# Designing a minibinder for a Cohnella LytTR family protein

The target is the LytTR family transcriptional regulator DNA-binding domain-containing protein from Cohnella.

Target sequence: MWLSVTRDQEGRSGLLNVSIEDVLYLESDFEKWVRVHTREEHFYIAGTLIYWTNAFQAAGHAFQKVDRNIVVHEPKIKRLDPVFAMAYFDCEIDKHAKKITLAQKYYKELVRKAGQHELTIMIAAAT

Starting binder sequence: RSRLDYRREKLRVRQRRYRRAGALPEDMTRFDAALERADTERQFENLEDLAWDIQMKIRARLARA

Co-folded model of the target and the binder:
């Protein structure tokens, strides 16, 4: 399933298609744009974070709000960091890895889902 | 402009988490100063590098404890 996005906030770059399966997370841009993050880059769609979250969920994609302005594609989370309450999208990470901070409530929900085998996530050692 | 303010707020959340996790006072002083003056994309990328270094120092200390 494809999402039509632009490379810029104003649409001047034109439309291109991104697979929803490549979307890692959505990020609110205080104005009126939603930033769409893939592994290597980001794109823009018009509208609100709530609108797109509802649309993706209605289409059967497991997107969840995890911070005030962050909605994550849950199956794409591969690593949780309990010391800093952060999520990563690969098991092996470096300083350039995309990451999101989690509100404590949502961090706890993700840990619960991992423990119940609803998600496959590596939880980094606390020590 | 508002995007950079958003990045600053996210880094403040990480700042508080680093301090709570026992970051060295000199590292926090350096991070705080850099965060206050950051105003360009490159400066925020440099902050991400500094944040990663602080994060790794904390993890190394926790691994030794």
């Amino acid at each position: 399933m494809w999402l039509s996005v632009t490379r810029d906030q104003e649409g001047r770059s034109g439309l291109l298609n991104v697979s929803i399966e490549d979307v890692l997370y959505l990020e609110s841009d205080f104005e009126k744009w939603v930033r769409v993050h893939t592994r290597e880059e980001h794109f823009y769609i018009a509208g609100t974070l709530i609108y797109w979250t509802n649309a993706f969920q209605a289409a059967g994609h497991a997107f969840q709000k995890v911070d005030r302005n962050i909605v994550v594609h849950e199956p794409k989370i591969k690593r949780l960091d309990p010391v800093f309450a952060m999520a990563y999208f690969d098991c092996e990470i470096d300083k350039h890895a995309k990451k999101i901070t989690l509100a404590q409530k949502y961090y706890k929900e993700l840990v619960r889902k991992a423990g119940q085998h609803e998600l496959t996530i590596m939880i980094a050692a606390a020590t | 402009r508002s995007r950079l303010d958003y990045r600053r707020e996210k880094l403040r959340v990480r700042q508080r988490r680093y301090r709570r996790a026992g970051a060295l006072p000199e590292d926090m002083t350096r991070f705080d100063a850099a965060l206050e003056r950051a105003d360009t994309e490159r400066q925020f990328e440099n902050l991400e590098d500094l944040a990663w270094d602080i994060q790794m120092k904390i993890r190394a200390r926790l691994a030794r404890a």

All structures and binding changes here are computational predictions, not measurements.

## 1. p.Arg3Tyr, p.Trp52Phe and p.Met56Gln

Q: What do p.Arg3Tyr in helix 1 and p.Trp52Phe and p.Met56Gln in helix 3 do to the starting binder?

A: Computed binding goes up sharply, and this candidate becomes the running best. Binder Arg3 sits near the target's like-charged Arg35, whereas Tyr3 hydrogen-bonds to target Glu27 and lies against Asp29 and Trp33. Phe52 keeps touching target Asp94 and Lys95 but loses Ile93, while position 56 has no steady partner either way. Binder Glu41 and Glu48 gain salt bridges to target Arg35 and Lys99, respectively. Better charge matching may help, but no single mutation can take the credit.

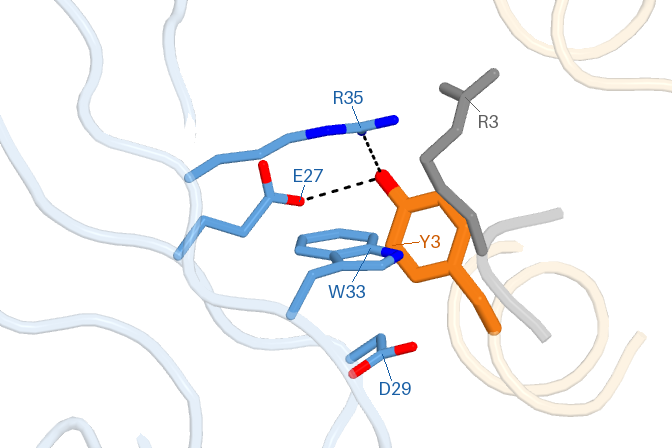
The p.Arg3Tyr site, old side chain gray and new orange, with target Glu27, Asp29, Trp33 and Arg35 in blue. Only one of the repeated predictions is pictured each time, with dashes for its possible hydrogen bonds; the text goes by what most predictions agree on, which may be fewer bonds.

## 2. p.Leu62Phe

Q: Does an aromatic ring late in helix 3, from p.Leu62Phe, help?

A: Computed binding holds about level, so Leu62 stays. Phenylalanine keeps leucine's contact with target Thr127 and also reaches Val83, apparently to little benefit.

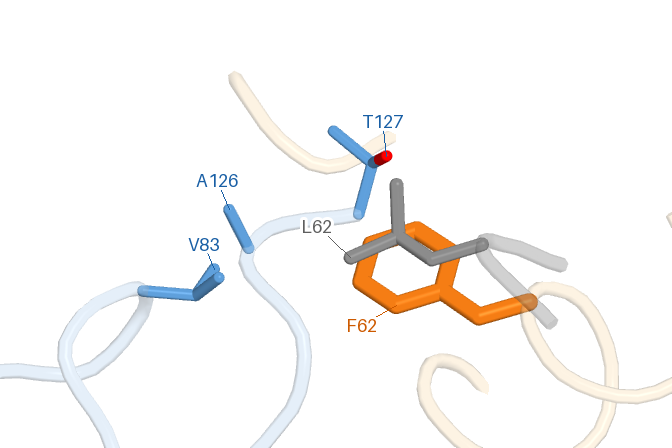
The p.Leu62Phe site with target Val83, Ala126 and Thr127.

## 3. p.Lys10Arg

Q: What happens when p.Lys10Arg exchanges one positive residue for another in helix 1?

A: The candidate ranks better and is carried forward. Both residues form a salt bridge with target Asp67 and touch Thr101, and binder Tyr6 now meets target Arg68. Arginine's broad guanidinium group may pair better with the carboxylate, though the contacts do not settle the cause.

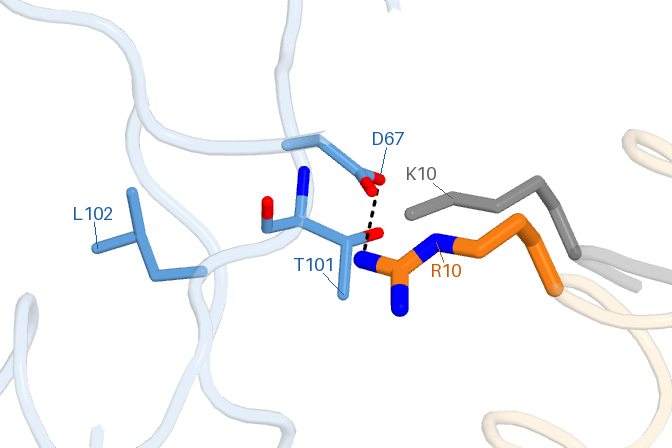
The p.Lys10Arg site with target Asp67, Thr101 and Leu102.

## 4. p.Tyr3Phe

Q: How does the binder fare when p.Tyr3Phe removes a hydroxyl?

A: It ranks far worse. The ring still touches target Trp33, but the hydrogen bond to Glu27 and the packing against Glu27 and Asp29 disappear. The hydroxyl probably anchors the ring beside these acidic residues.

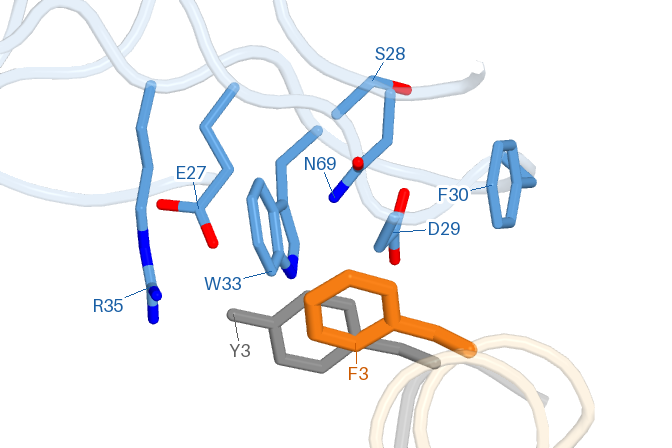
The p.Tyr3Phe site with target residues including Glu27, Asp29 and Trp33.

## 5. p.Glu41Ser

Q: What if p.Glu41Ser puts a small, neutral residue in helix 3?

A: Computed binding goes down steeply. The salt bridge to target Arg35 is lost, and serine finds no lasting replacement, suggesting that glutamate's reach and charge matter.

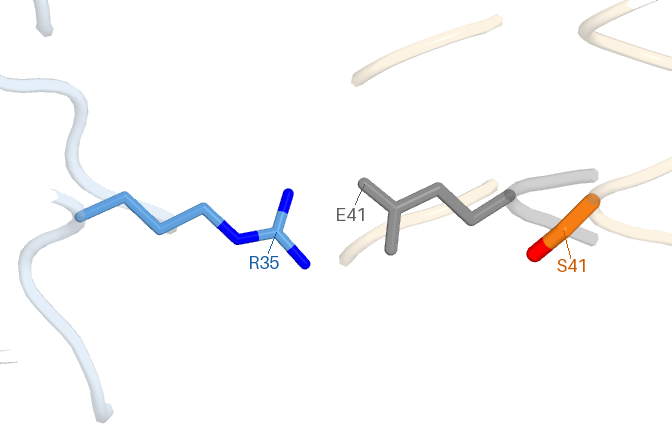
The p.Glu41Ser site with target Arg35.

## 6. p.Glu48Arg

Q: What follows a charge reversal in helix 3, p.Glu48Arg?

A: This candidate ranks far worse than the running best. Glu48 pairs with target Lys99, which another positive residue cannot do. The arginine's placement is uncertain, so losing the bridge is a safer explanation than any particular clash.

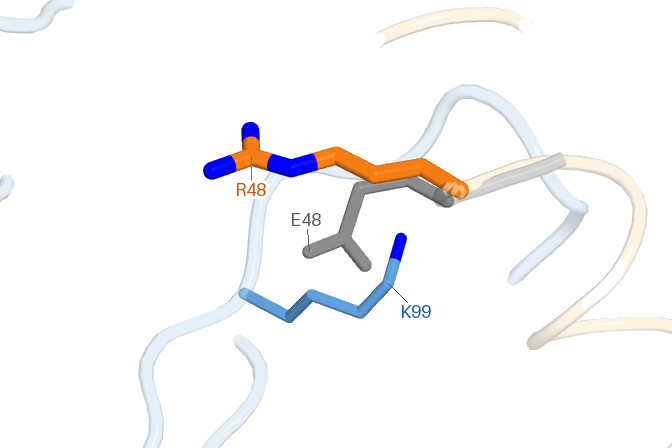
The p.Glu48Arg site with target Lys99.

## 7. p.Glu45Asp, p.Ile58Val and p.Arg59His

Q: How do p.Glu45Asp, p.Ile58Val and p.Arg59His work together in helix 3?

A: Computed binding goes down by a wide margin. Neither acid at position 45 steadily engages the target, and Val58, like isoleucine, touches target Phe84. His59 packs more broadly than arginine, but trades the salt bridge to target Asp81 for a hydrogen bond and loses the bond to the Ala125 backbone. That trade may be costly, though the three effects cannot be separated.

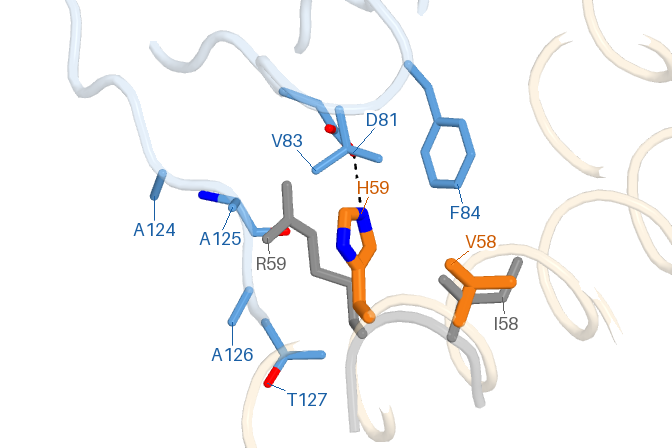
The p.Arg59His and p.Ile58Val sites with target residues including Asp81, Phe84 and Ala125.

## 8. p.Arg59Tyr

Q: What does p.Arg59Tyr do as a lone mutation?

A: The design ranks worse. Tyrosine hydrogen-bonds to target Asp81 and rests against Phe84, giving up the salt bridge, the Val83 contact and the Ala125 backbone bond. Aromatic packing seems an incomplete substitute for arginine's interactions.

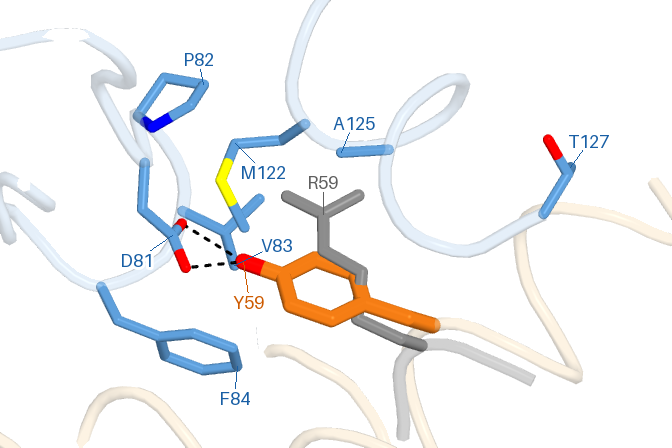
The p.Arg59Tyr site with target residues including Asp81, Val83, Phe84 and Ala125.

## 9. p.Glu48Gly

Q: What happens when p.Glu48Gly removes a side chain altogether?

A: Computed binding goes down markedly. The bridge to target Lys99 vanishes, this time without any added positive charge. Glycine's flexibility may also loosen helix 3.

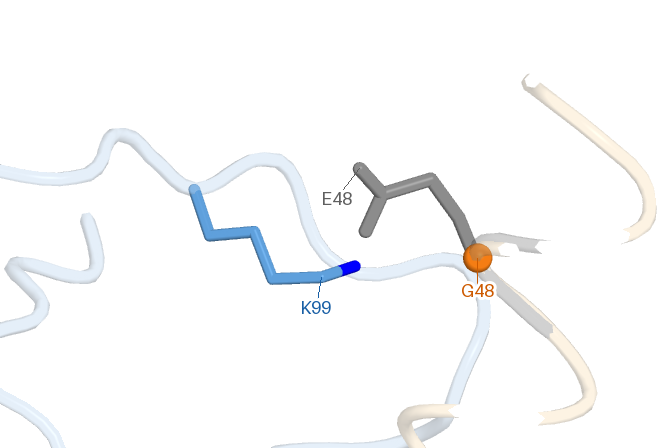
The p.Glu48Gly site with target Lys99.

## 10. p.Arg1His

Q: Does p.Arg1His, in the binder's opening loop, make a difference?

A: Yes, computed binding goes up, giving a new running best. Arg1 lies near the target's positive Arg68, while the mostly neutral histidine makes no steady contact. Relief of repulsion is the likely benefit.

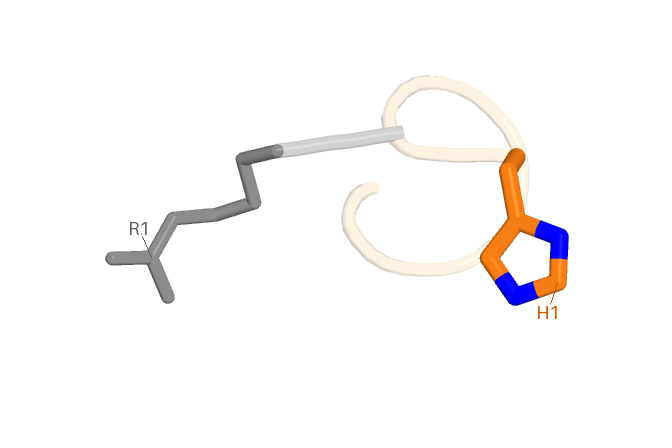
The p.Arg1His site, with the old binder laid onto the new pose and no target residue near enough to draw.

## 11. p.Glu48Ser

Q: How does a short polar side chain, from p.Glu48Ser, compare with glutamate?

A: It ranks far worse. Serine can form hydrogen bonds, yet establishes nothing in place of the bridge to target Lys99. Polarity alone appears insufficient.

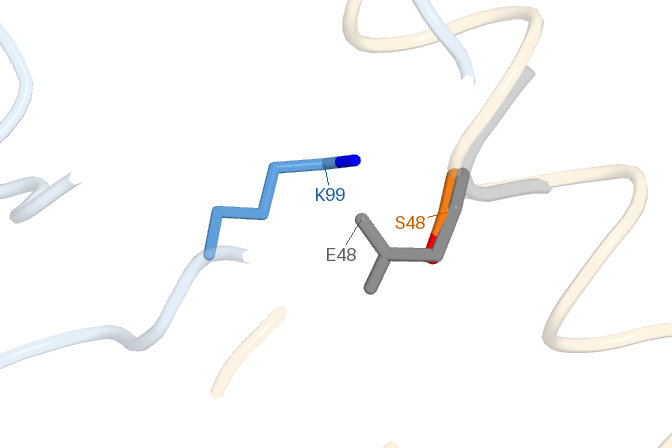
The p.Glu48Ser site with target Lys99.

## 12. p.Arg14Gln

Q: What comes of removing a positive charge from helix 1 with p.Arg14Gln?

A: Computed binding goes down sharply. Arginine's packing against target Met86 gives way to a hydrogen bond with the Phe84 backbone. Binder Arg17 shifts its backbone bond from target Val83 to Phe84, and binder Arg59 now sits near the target's like-charged Arg79. Arg14 may therefore help seat the wider interface.

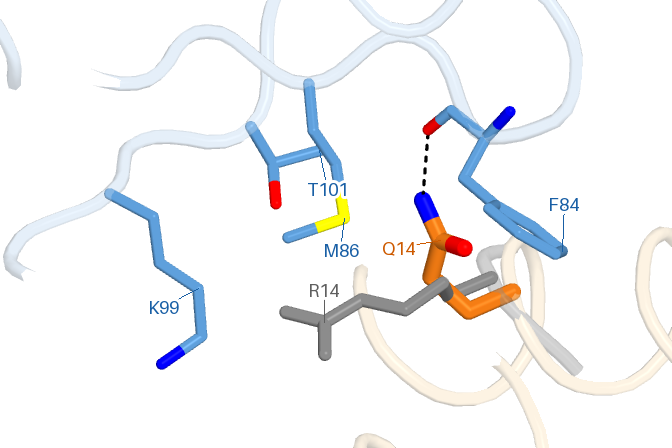
The p.Arg14Gln site with target Phe84, Met86, Lys99 and Thr101.

## 13. p.Ile58Thr

Q: How does helix 3 respond to p.Ile58Thr, which keeps a branched shape and adds polarity?

A: The candidate ranks far worse. Both residues touch target Phe84, but the smaller, polar threonine is probably a poorer partner for that hydrophobic ring. Farther away, binder Tyr6 switches its hydrogen bond from target Asp67 to Asn69.

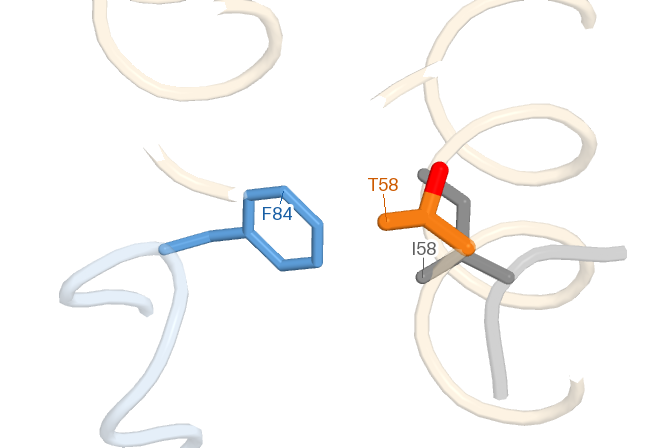
The p.Ile58Thr site with target Phe84.

## 14. p.Glu48Met

Q: What about p.Glu48Met, which offers length without charge?

A: Computed binding goes down a long way. Methionine only grazes target Lys99, where glutamate forms a salt bridge. Together with the arginine, glycine and serine results, this points to the negative charge as the important feature.

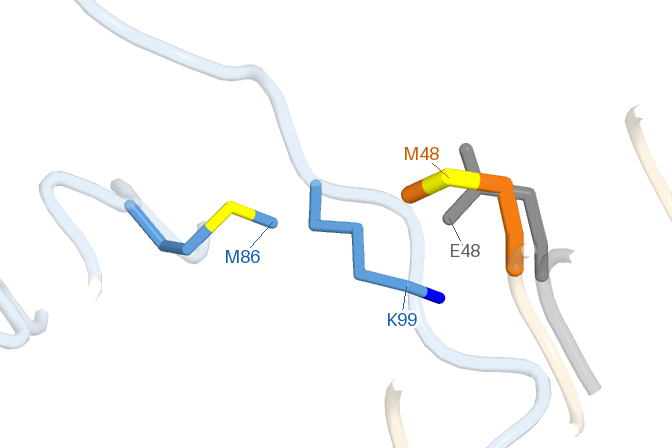
The p.Glu48Met site with target Met86 and Lys99.

## 15. p.Gln55Pro

Q: What is the effect of p.Gln55Pro within helix 3?

A: The result ranks far worse. Proline retains contact with target Phe84 but loses glutamine's hydrogen bond to Tyr88. Binder Ile58 also leaves target Phe84, and binder Arg59 loses its bond to target Ala125, consistent with proline distorting the helix.

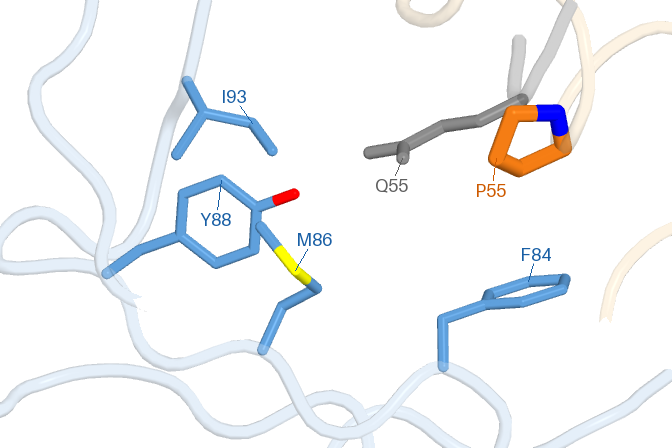
The p.Gln55Pro site with target Phe84, Met86, Tyr88 and Ile93.

## 16. p.Tyr18Leu, p.Glu45Asp and p.Arg59His

Q: How does p.Tyr18Leu in helix 1 combine with p.Glu45Asp and p.Arg59His?

A: Computed binding goes down. Leu18 preserves tyrosine's contact with target Phe84, and position 45 remains unengaged. His59 again broadens its packing while losing the salt bridge to target Asp81 and the Ala125 backbone bond. This fits a preference for arginine, without isolating it.

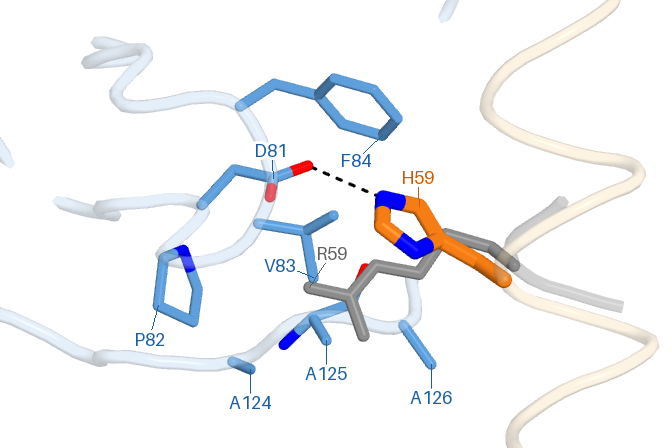
The p.Arg59His site with target residues including Asp81, Val83, Phe84 and Ala125.

## 17. p.Arg10Ser

Q: Where does p.Arg10Ser, which shortens a helix 1 side chain, leave the design?

A: It ranks worse, so Arg10 stays. Serine loses the salt bridge to target Asp67 and merely brushes Thr101. A long, positive side chain appears to suit this position.

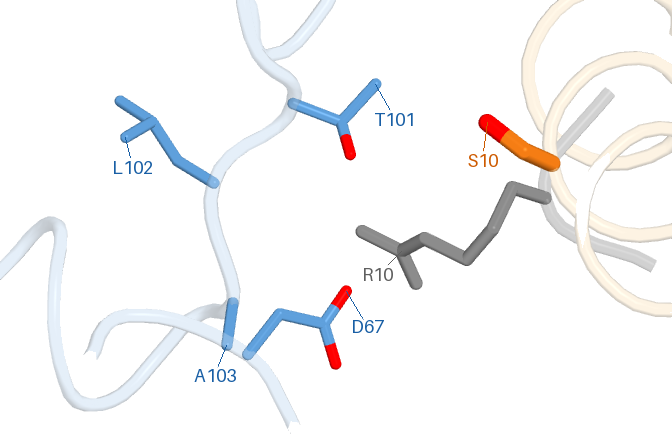
The p.Arg10Ser site with target Asp67, Thr101, Leu102 and Ala103.

## What this target wants from a binder

The best design carries p.Arg1His, p.Arg3Tyr, p.Lys10Arg, p.Trp52Phe and p.Met56Gln. It ranks far better than the start and has a confidently predicted interface.

Final binder sequence: HSYLDYRRERLRVRQRRYRRAGALPEDMTRFDAALERADTERQFENLEDLAFDIQQKIRARLARA

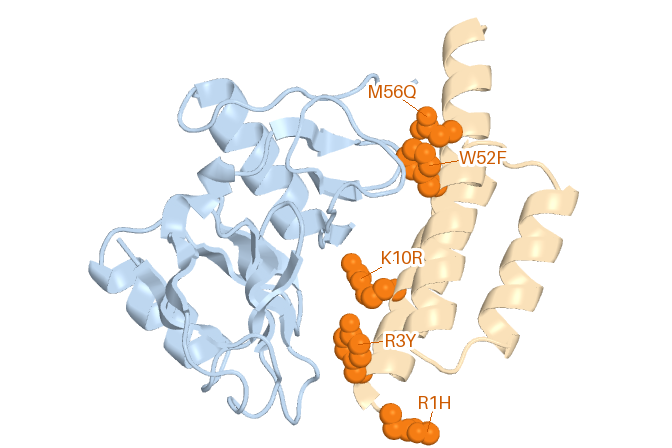
The final complex, target pale blue and binder pale orange, with side chains that differ from the start as orange spheres.

The predictions favor matched charges: binder Arg10 and Arg59 opposite target Asp67 and Asp81, and binder Glu41 and Glu48 opposite target Arg35 and Lys99. They also favor tyrosine at binder position 3, its hydroxyl reaching target Glu27, and arginine at 14 alongside target Met86.

Target Phe84 is the center of the packing, surrounded by binder Arg17, Tyr18, Gln55 and Ile58. Here the predictions prefer a hydrophobic residue at 58 and a helix-compatible hydrogen-bonding partner for target Tyr88 at 55. Binder Tyr6, bonded to target Asp67, and Phe52, against target Asp94 and Lys95, extend the interface, though neither is tested alone.

The predicted rankings argue against positive charge near target Arg68, proline at binder position 55, and giving up a salt bridge, even in exchange for extra packing.